# Designing a nanobody against a DUF3006 protein

The starting design is a nanobody that sits across a helix and the neighboring strands of its target, a DUF3006 domain-containing protein from Eubacteriales. All structures and binding effects described here are model predictions, and none is an experimental finding.

Target: MKDAYIVDRKEGEYYILEAPSGEMINVHESEVHMSPKDGDVLYKKENKYYYSKEMTKQRKNDIKELMKGIWVE

Starting nanobody: QLQLVESGGGLVQAGGSMRLSCAASGFSSFTVFGWHRQAPGKQRELVAKIFDDTTDYDDSVKGRFTISRDNTKNTVYLQMNSLKVEDTAVYYCAAFEFLHNRIEEYWGQGTQVTVSS

Residues are numbered sequentially along each chain, without an antibody numbering scheme. The binder's F30 (CDR1), F51 (CDR2) and F98 (CDR3) gather around I63 on the target helix. Binder D52 and D53 form salt bridges with target K64, while binder H100 and R102 reach E18 on a target strand.

Every swap is in the binder. Each mutant is made from the running best, initially this design, and compared with it.

## The target helix and the loops around it

Binder K49 in CDR2 touches target M67 and hydrogen-bonds to its backbone, while binder D56 has no steady contact. What does K49Y+D56V do?

Predicted affinity is about the same, so the running best stays. Y49 gives up the hydrogen bond and meets target W71, and V56 lies against target M67 and K68. The new nonpolar contacts may offset the lost bond.

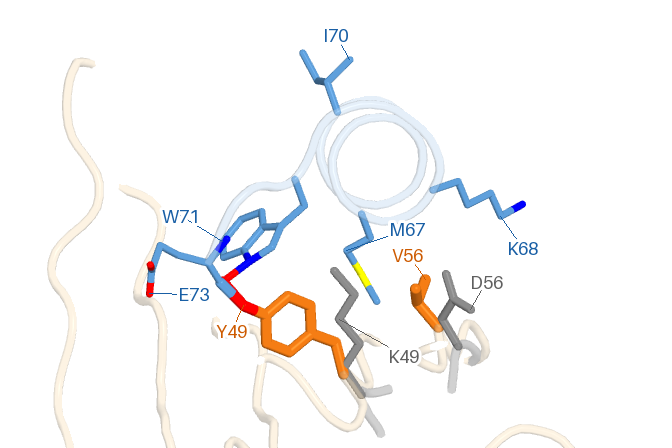
K49Y+D56V near target M67, K68 and W71, with old side chains gray, new ones orange and target residues blue. Only one of the repeated predictions is pictured each time, with dashes for its possible hydrogen bonds; the text counts only contacts that most of the models share.

Binder F30 rests against target G39, T56, R59, K60 and I63, whereas F96 in CDR3 has no steady partner. How does F30D+F96Y fare?

The pair is predicted to be tolerated, with no clear gain, and is not kept. D30 still touches target G39 and I63 and forms a salt bridge with R59, which may compensate for the missing ring. Y96 reaches target I70.

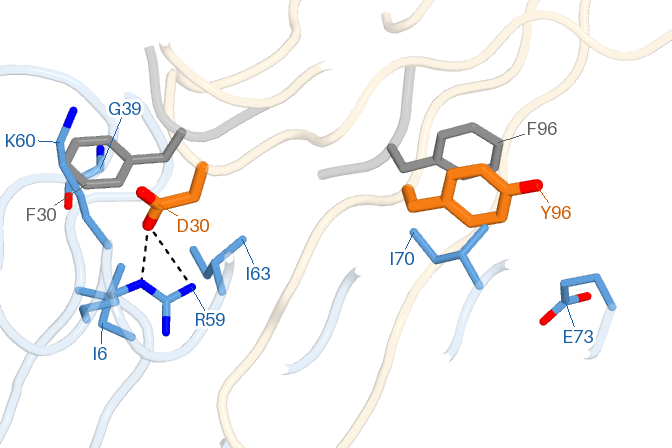
F30D+F96Y with target G39, R59, I63 and I70.

Binder F98 touches target I63, L66 and I70, and its backbone hydrogen-bonds to target R59. What follows from K49L+F98Y, which also replaces the lysine bonded to target M67?

Predicted binding hardly moves, and the running best stands. L49 trades its hydrogen bond for nonpolar contact with target M67, I70 and W71. Y98 loses target I70 but keeps its other partners, so gains and losses plausibly balance.

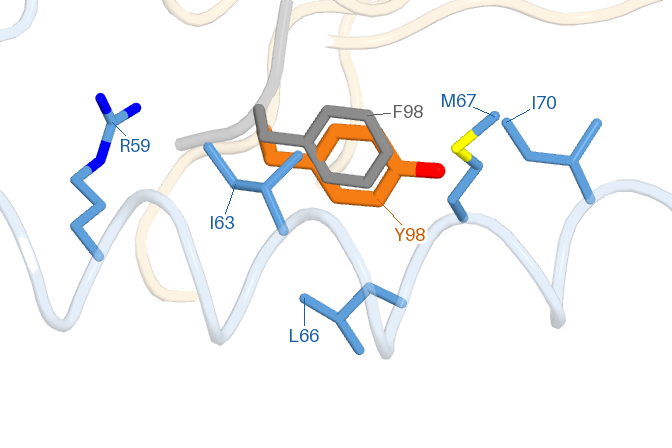
F98Y beside target R59, I63, L66 and I70.

Binder F51 lies along target K60, I63, K64 and M67, sharing K60 and I63 with binder F30. What happens when F30L+F51M replaces both rings?

The mutant is expected neither to help nor to hurt and is set aside. L30 keeps the helix contacts, losing target G39, and M51 touches the same residues as F51. Flexible hydrophobic side chains apparently can stand in for these rings.

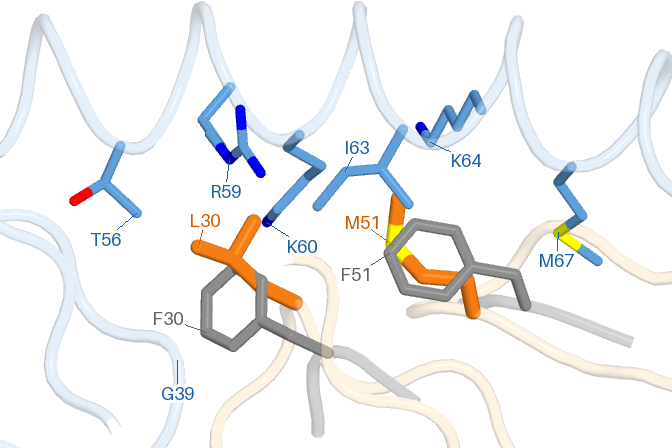
F30L+F51M with target G39, K60, I63 and M67.

Binder F30 spans target G39 and the helix, while I50 in CDR2 only grazes target M67. What is the effect of F30T+I50V?

Predicted affinity stays level, so neither swap is kept. T30 retains only target G39 and I63, and V50 remains marginal. A new hydrogen bond from binder S29 to the backbone of target D38 may make up some of the difference.

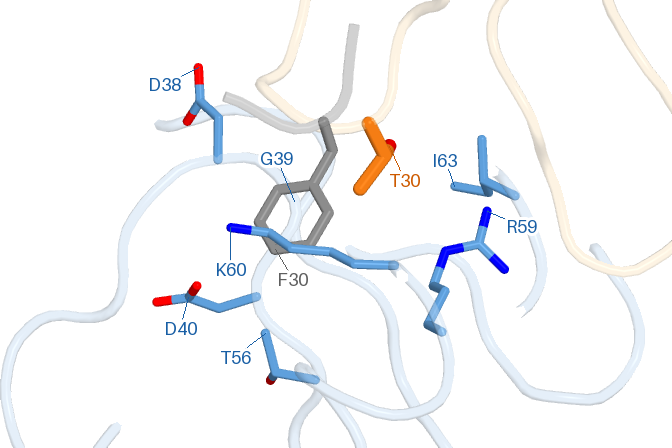
F30T near target D38, G39 and I63.

Binder S28 in CDR1 touches target D38, and binder F51 covers the helix from target K60 to M67. Where does S28F+F51M lead?

Predicted affinity decreases, and the mutant is dropped. It cannot be placed reliably on the target, so contacts offer no explanation. Since F51M is tolerated alongside F30L, suspicion falls on the bulky F28, though it is not tested alone.

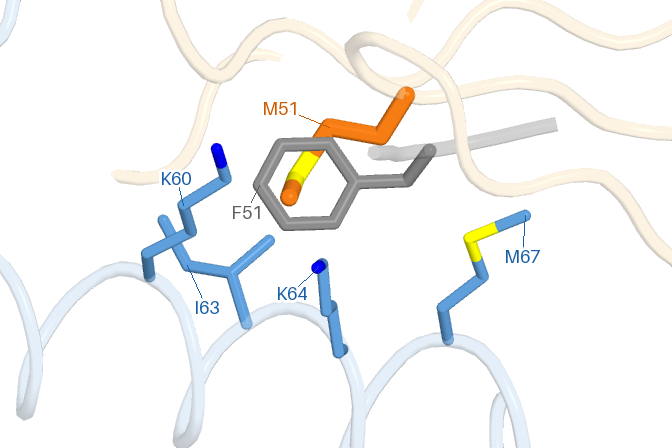
F51M with target K60, I63, K64 and M67.

Binder T54 in CDR2 touches target M67, as does binder F51. How does F51L+T54R compare?

It is predicted to be tolerated but does not displace the running best. L51 loses target K60 while holding I63, K64 and M67. R54 reaches target M67 and K68, where repulsion between positive charges may cancel the value of the added contact.

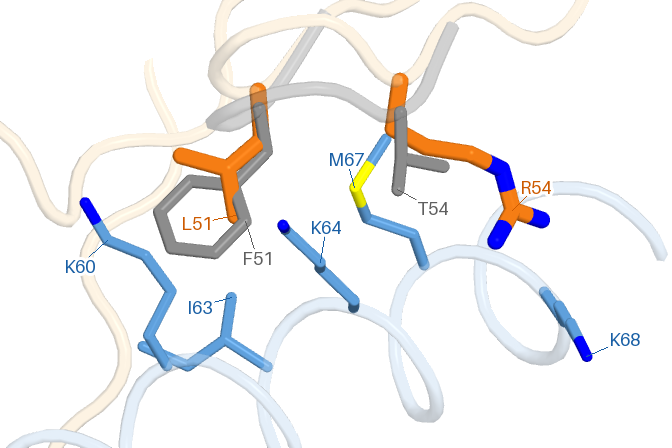
F51L+T54R beside target I63, K64, M67 and K68.

## CDR3 and the flanks of the site

Binder F96 has no steady contact, and binder L99 just brushes target D8, E18 and R59. What comes of F96K+L99K?

There is little change in predicted affinity, and the lysines are not adopted. K99 stays peripheral. K96 touches target I70 and W71, and binder V32, H36 and A94 also meet that tryptophan. Removing the ring may make room for it, with a charge beside nonpolar groups perhaps offsetting the benefit.

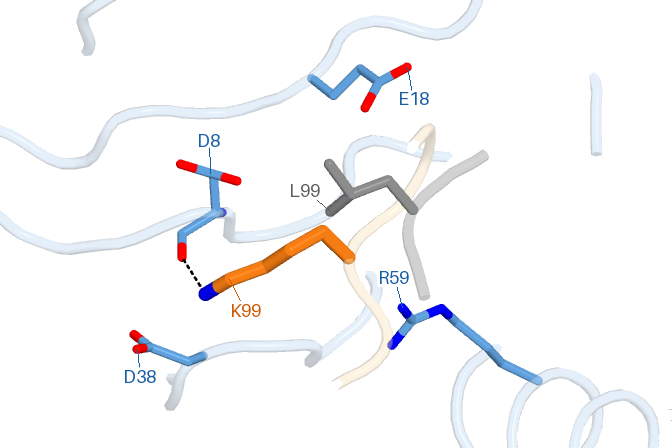
L99K near target D8, E18 and R59.

F51R+L99T replaces the ring lying on target K60, I63, K64 and M67, along with the leucine skimming target E18. What should be expected?

These swaps are expected to hurt and are discarded. No dependable pose emerges, so any reason is tentative. Arginine would bring positive charge between target K60 and K64, a problem that the tolerated methionine and leucine avoid, but L99T may also contribute.

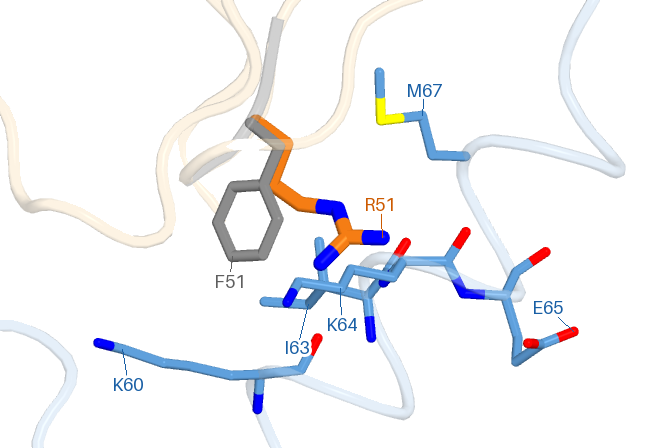
F51R laid onto the earlier design's pose, with target K60, I63, K64 and M67.

Binder I50 and L99 make only glancing contact, near target M67 and E18 respectively. What does I50E+L99I change?

Predicted binding is much as before, and the running best remains. E50 stays at the margin, while I99 settles against target E18. Binder H100 gains hydrogen bonds to target E18 and the A19 backbone, but binder R102 loses its salt bridge, possibly an even trade.

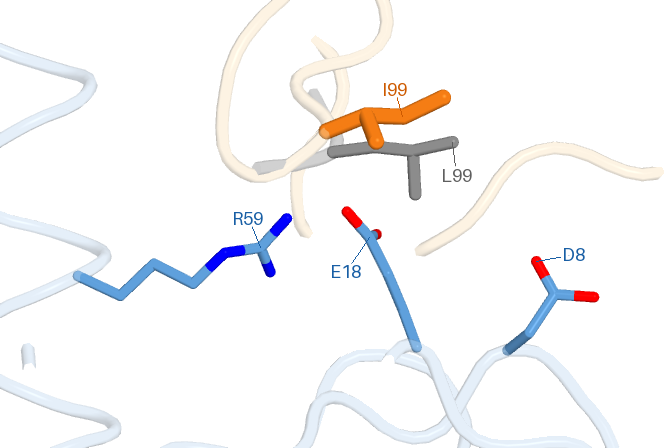
L99I with target D8, E18 and R59.

## The helix face and the target's C-terminal end

Binder T54 touches target M67, and binder F96 lacks a steady partner. How does T54V+F96Y turn out?

Predicted affinity increases, and this mutant becomes the running best. V54 contacts target K64, M67 and K68, Y96 has no steady contact, and binder H100 gains a hydrogen bond to the target A19 backbone. Valine replaces threonine's hydroxyl with a methyl, which probably suits methionine and the nonpolar stems of the lysines, although neither swap is isolated.

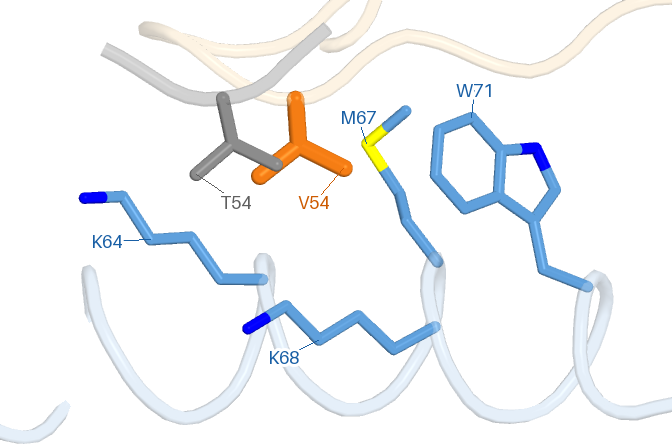
T54V beside target K64, M67 and K68.

Binder F30 and F51 both lean on target K60 and I63. What happens when F30Y+F51Y adds a hydroxyl to each ring?

The pair is predicted to be severely damaging and is rejected. Y30 leaves target T56 and R59 and picks up D38, while Y51 loses target K60. Binder D52 also loses its helix contacts, including the salt bridge to target K64. The longer, more polar rings may not fit where phenylalanine does.

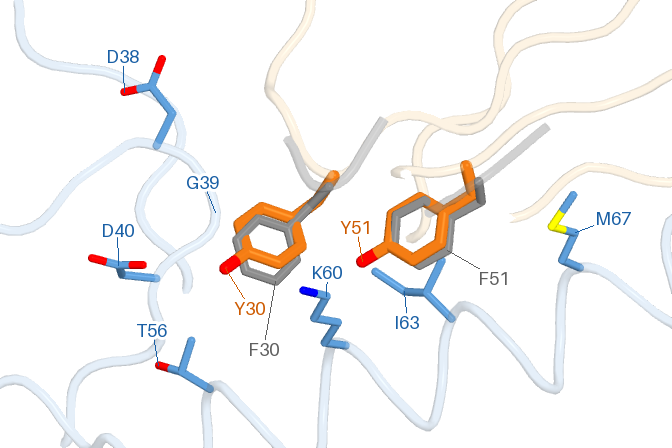
F30Y+F51Y with target D38, G39, K60, I63 and M67.

Neither D56 in CDR2 nor Y96 in CDR3 steadily touches the target. What does D56F+Y96A bring?

Predicted affinity increases greatly, and both swaps join V54 in the running best. F56 lies against target M67 and K68, and binder K49 gains a hydrogen bond to the latter's backbone. A96 and framework residues H36 and L46 all meet target W71.

A likely reading is that alanine opens room for the tryptophan while phenylalanine covers the end of the helix. Their shares cannot be separated, and the earlier V56 and K96 mutants reach similar partners without a predicted gain.

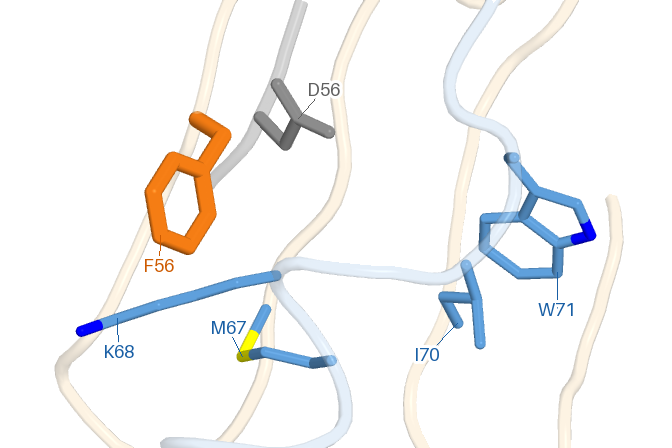
D56F near target M67, K68, I70 and W71.

## CDR3 and CDR1 between strands and helix

Binder H100 touches target A4, I6, E18 and P20 and hydrogen-bonds to E18 and the A4 and A19 backbones. Binder E105 touches and hydrogen-bonds to target W71. What is the result of H100D+E105I?

Predicted affinity decreases sharply, so the running best stays. D100 gains a salt bridge to target R59 but loses the bonds to A4 and A19 and sits near the negative E18. I105 still touches target W71 but loses the hydrogen bond. Binder R102 and F56 also lose their contacts. Charge repulsion and lost bonds probably both matter.

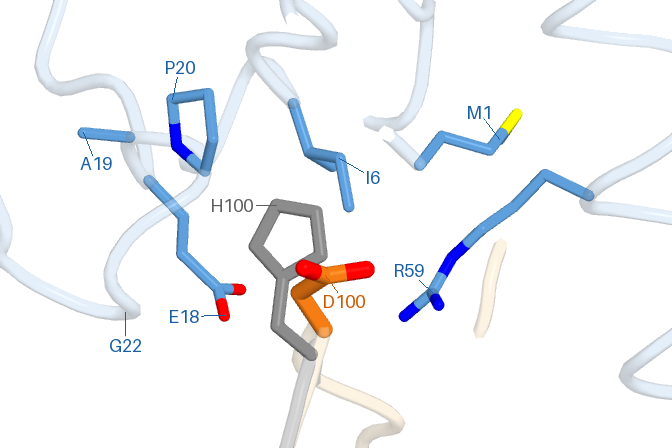
H100D with target I6, E18, A19, P20 and R59.

Binder F30 still sits between target G39 and the helix, and binder L99 now rests on target E18. How does F30Y+L99I perform?

It is expected to hurt badly and is not kept. Y30 hydrogen-bonds to the target G39 backbone but leaves T56 and K60. I99 scarcely reaches the target, binder F98 loses target I70, and binder R102 loses its salt bridge. Both F30Y mutants fare poorly and L99I is tolerated earlier, which points toward the tyrosine without proving it responsible.

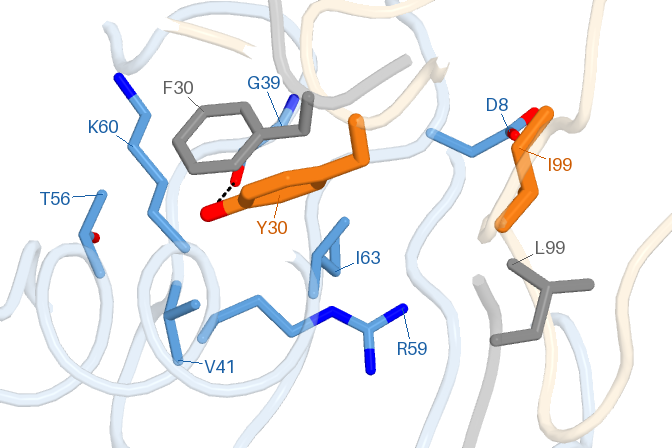
F30Y+L99I near target G39, T56, R59, K60 and I63.

Binder F98 covers target I63, L66 and I70, and its neighbor L99 meets target E18. What follows from F98V+L99T?

The mutant is predicted to be damaging and is set aside. V98 keeps its backbone bond to target R59 but misses I70, while T99 still touches target E18. The tolerated Y98 also misses target I70, so reduced bulk against the helix seems a likelier cause than that contact alone. L99T may share the blame.

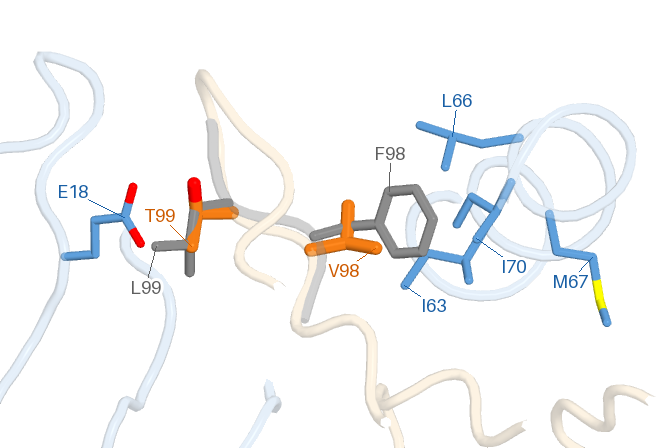
F98V+L99T with target E18, I63, L66 and I70.

Binder R102 forms a salt bridge with target E18. What does F98V+R102G do, replacing both it and the ring over target I63, L66 and I70?

Predicted affinity decreases, leaving the running best in place. V98 again misses target I70, G102 has no steady contact, and binder E105 no longer lies against target W71. Binder A96 and I103 reach target I70, apparently without compensating. The smaller side chain at 98, the lost salt bridge and glycine's flexibility could each contribute.

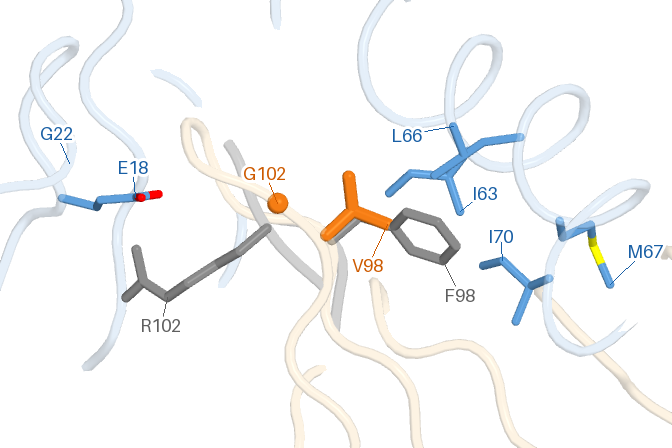
F98V+R102G beside target E18, I63, L66 and I70.

## The whole interface

The best design overall is the start plus T54V+D56F+F96A, with a confidently modelled interface and much higher predicted affinity.

Final nanobody: QLQLVESGGGLVQAGGSMRLSCAASGFSSFTVFGWHRQAPGKQRELVAKIFDDVTFYDDSVKGRFTISRDNTKNTVYLQMNSLKVEDTAVYYCAAAEFLHNRIEEYWGQGTQVTVSS

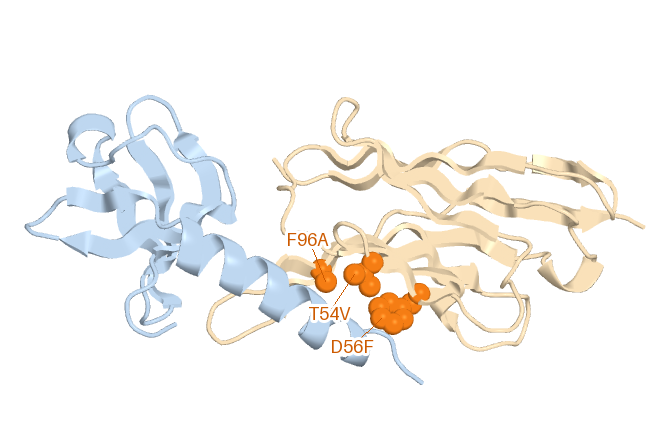
The final complex, with the target pale blue, the binder pale orange and side chains that differ from the start as orange spheres.

The predictions favor hydrophobic cover for the target helix around I63, L66 and M67, supplied by binder F30, F51 and F98 and extended by V54 and F56. They also favor a small residue at binder position 96, where target W71 can settle against the framework. Around this core, the favored design keeps polar partners: binder K49 for the backbone at the helix end, D52 and D53 for target K64, binder H100 and R102 for target E18, and binder E105 for target W71.

In the starting background, the predictions accept several smaller residues at binder position 30, methionine or leucine at 51, and tyrosine at 98. They disfavor mutants carrying phenylalanine at 28, tyrosine at 30, arginine or tyrosine at 51, valine at 98, threonine at 99, or H100D+E105I or R102G. Because all swaps come in pairs, these preferences for individual positions remain inferences.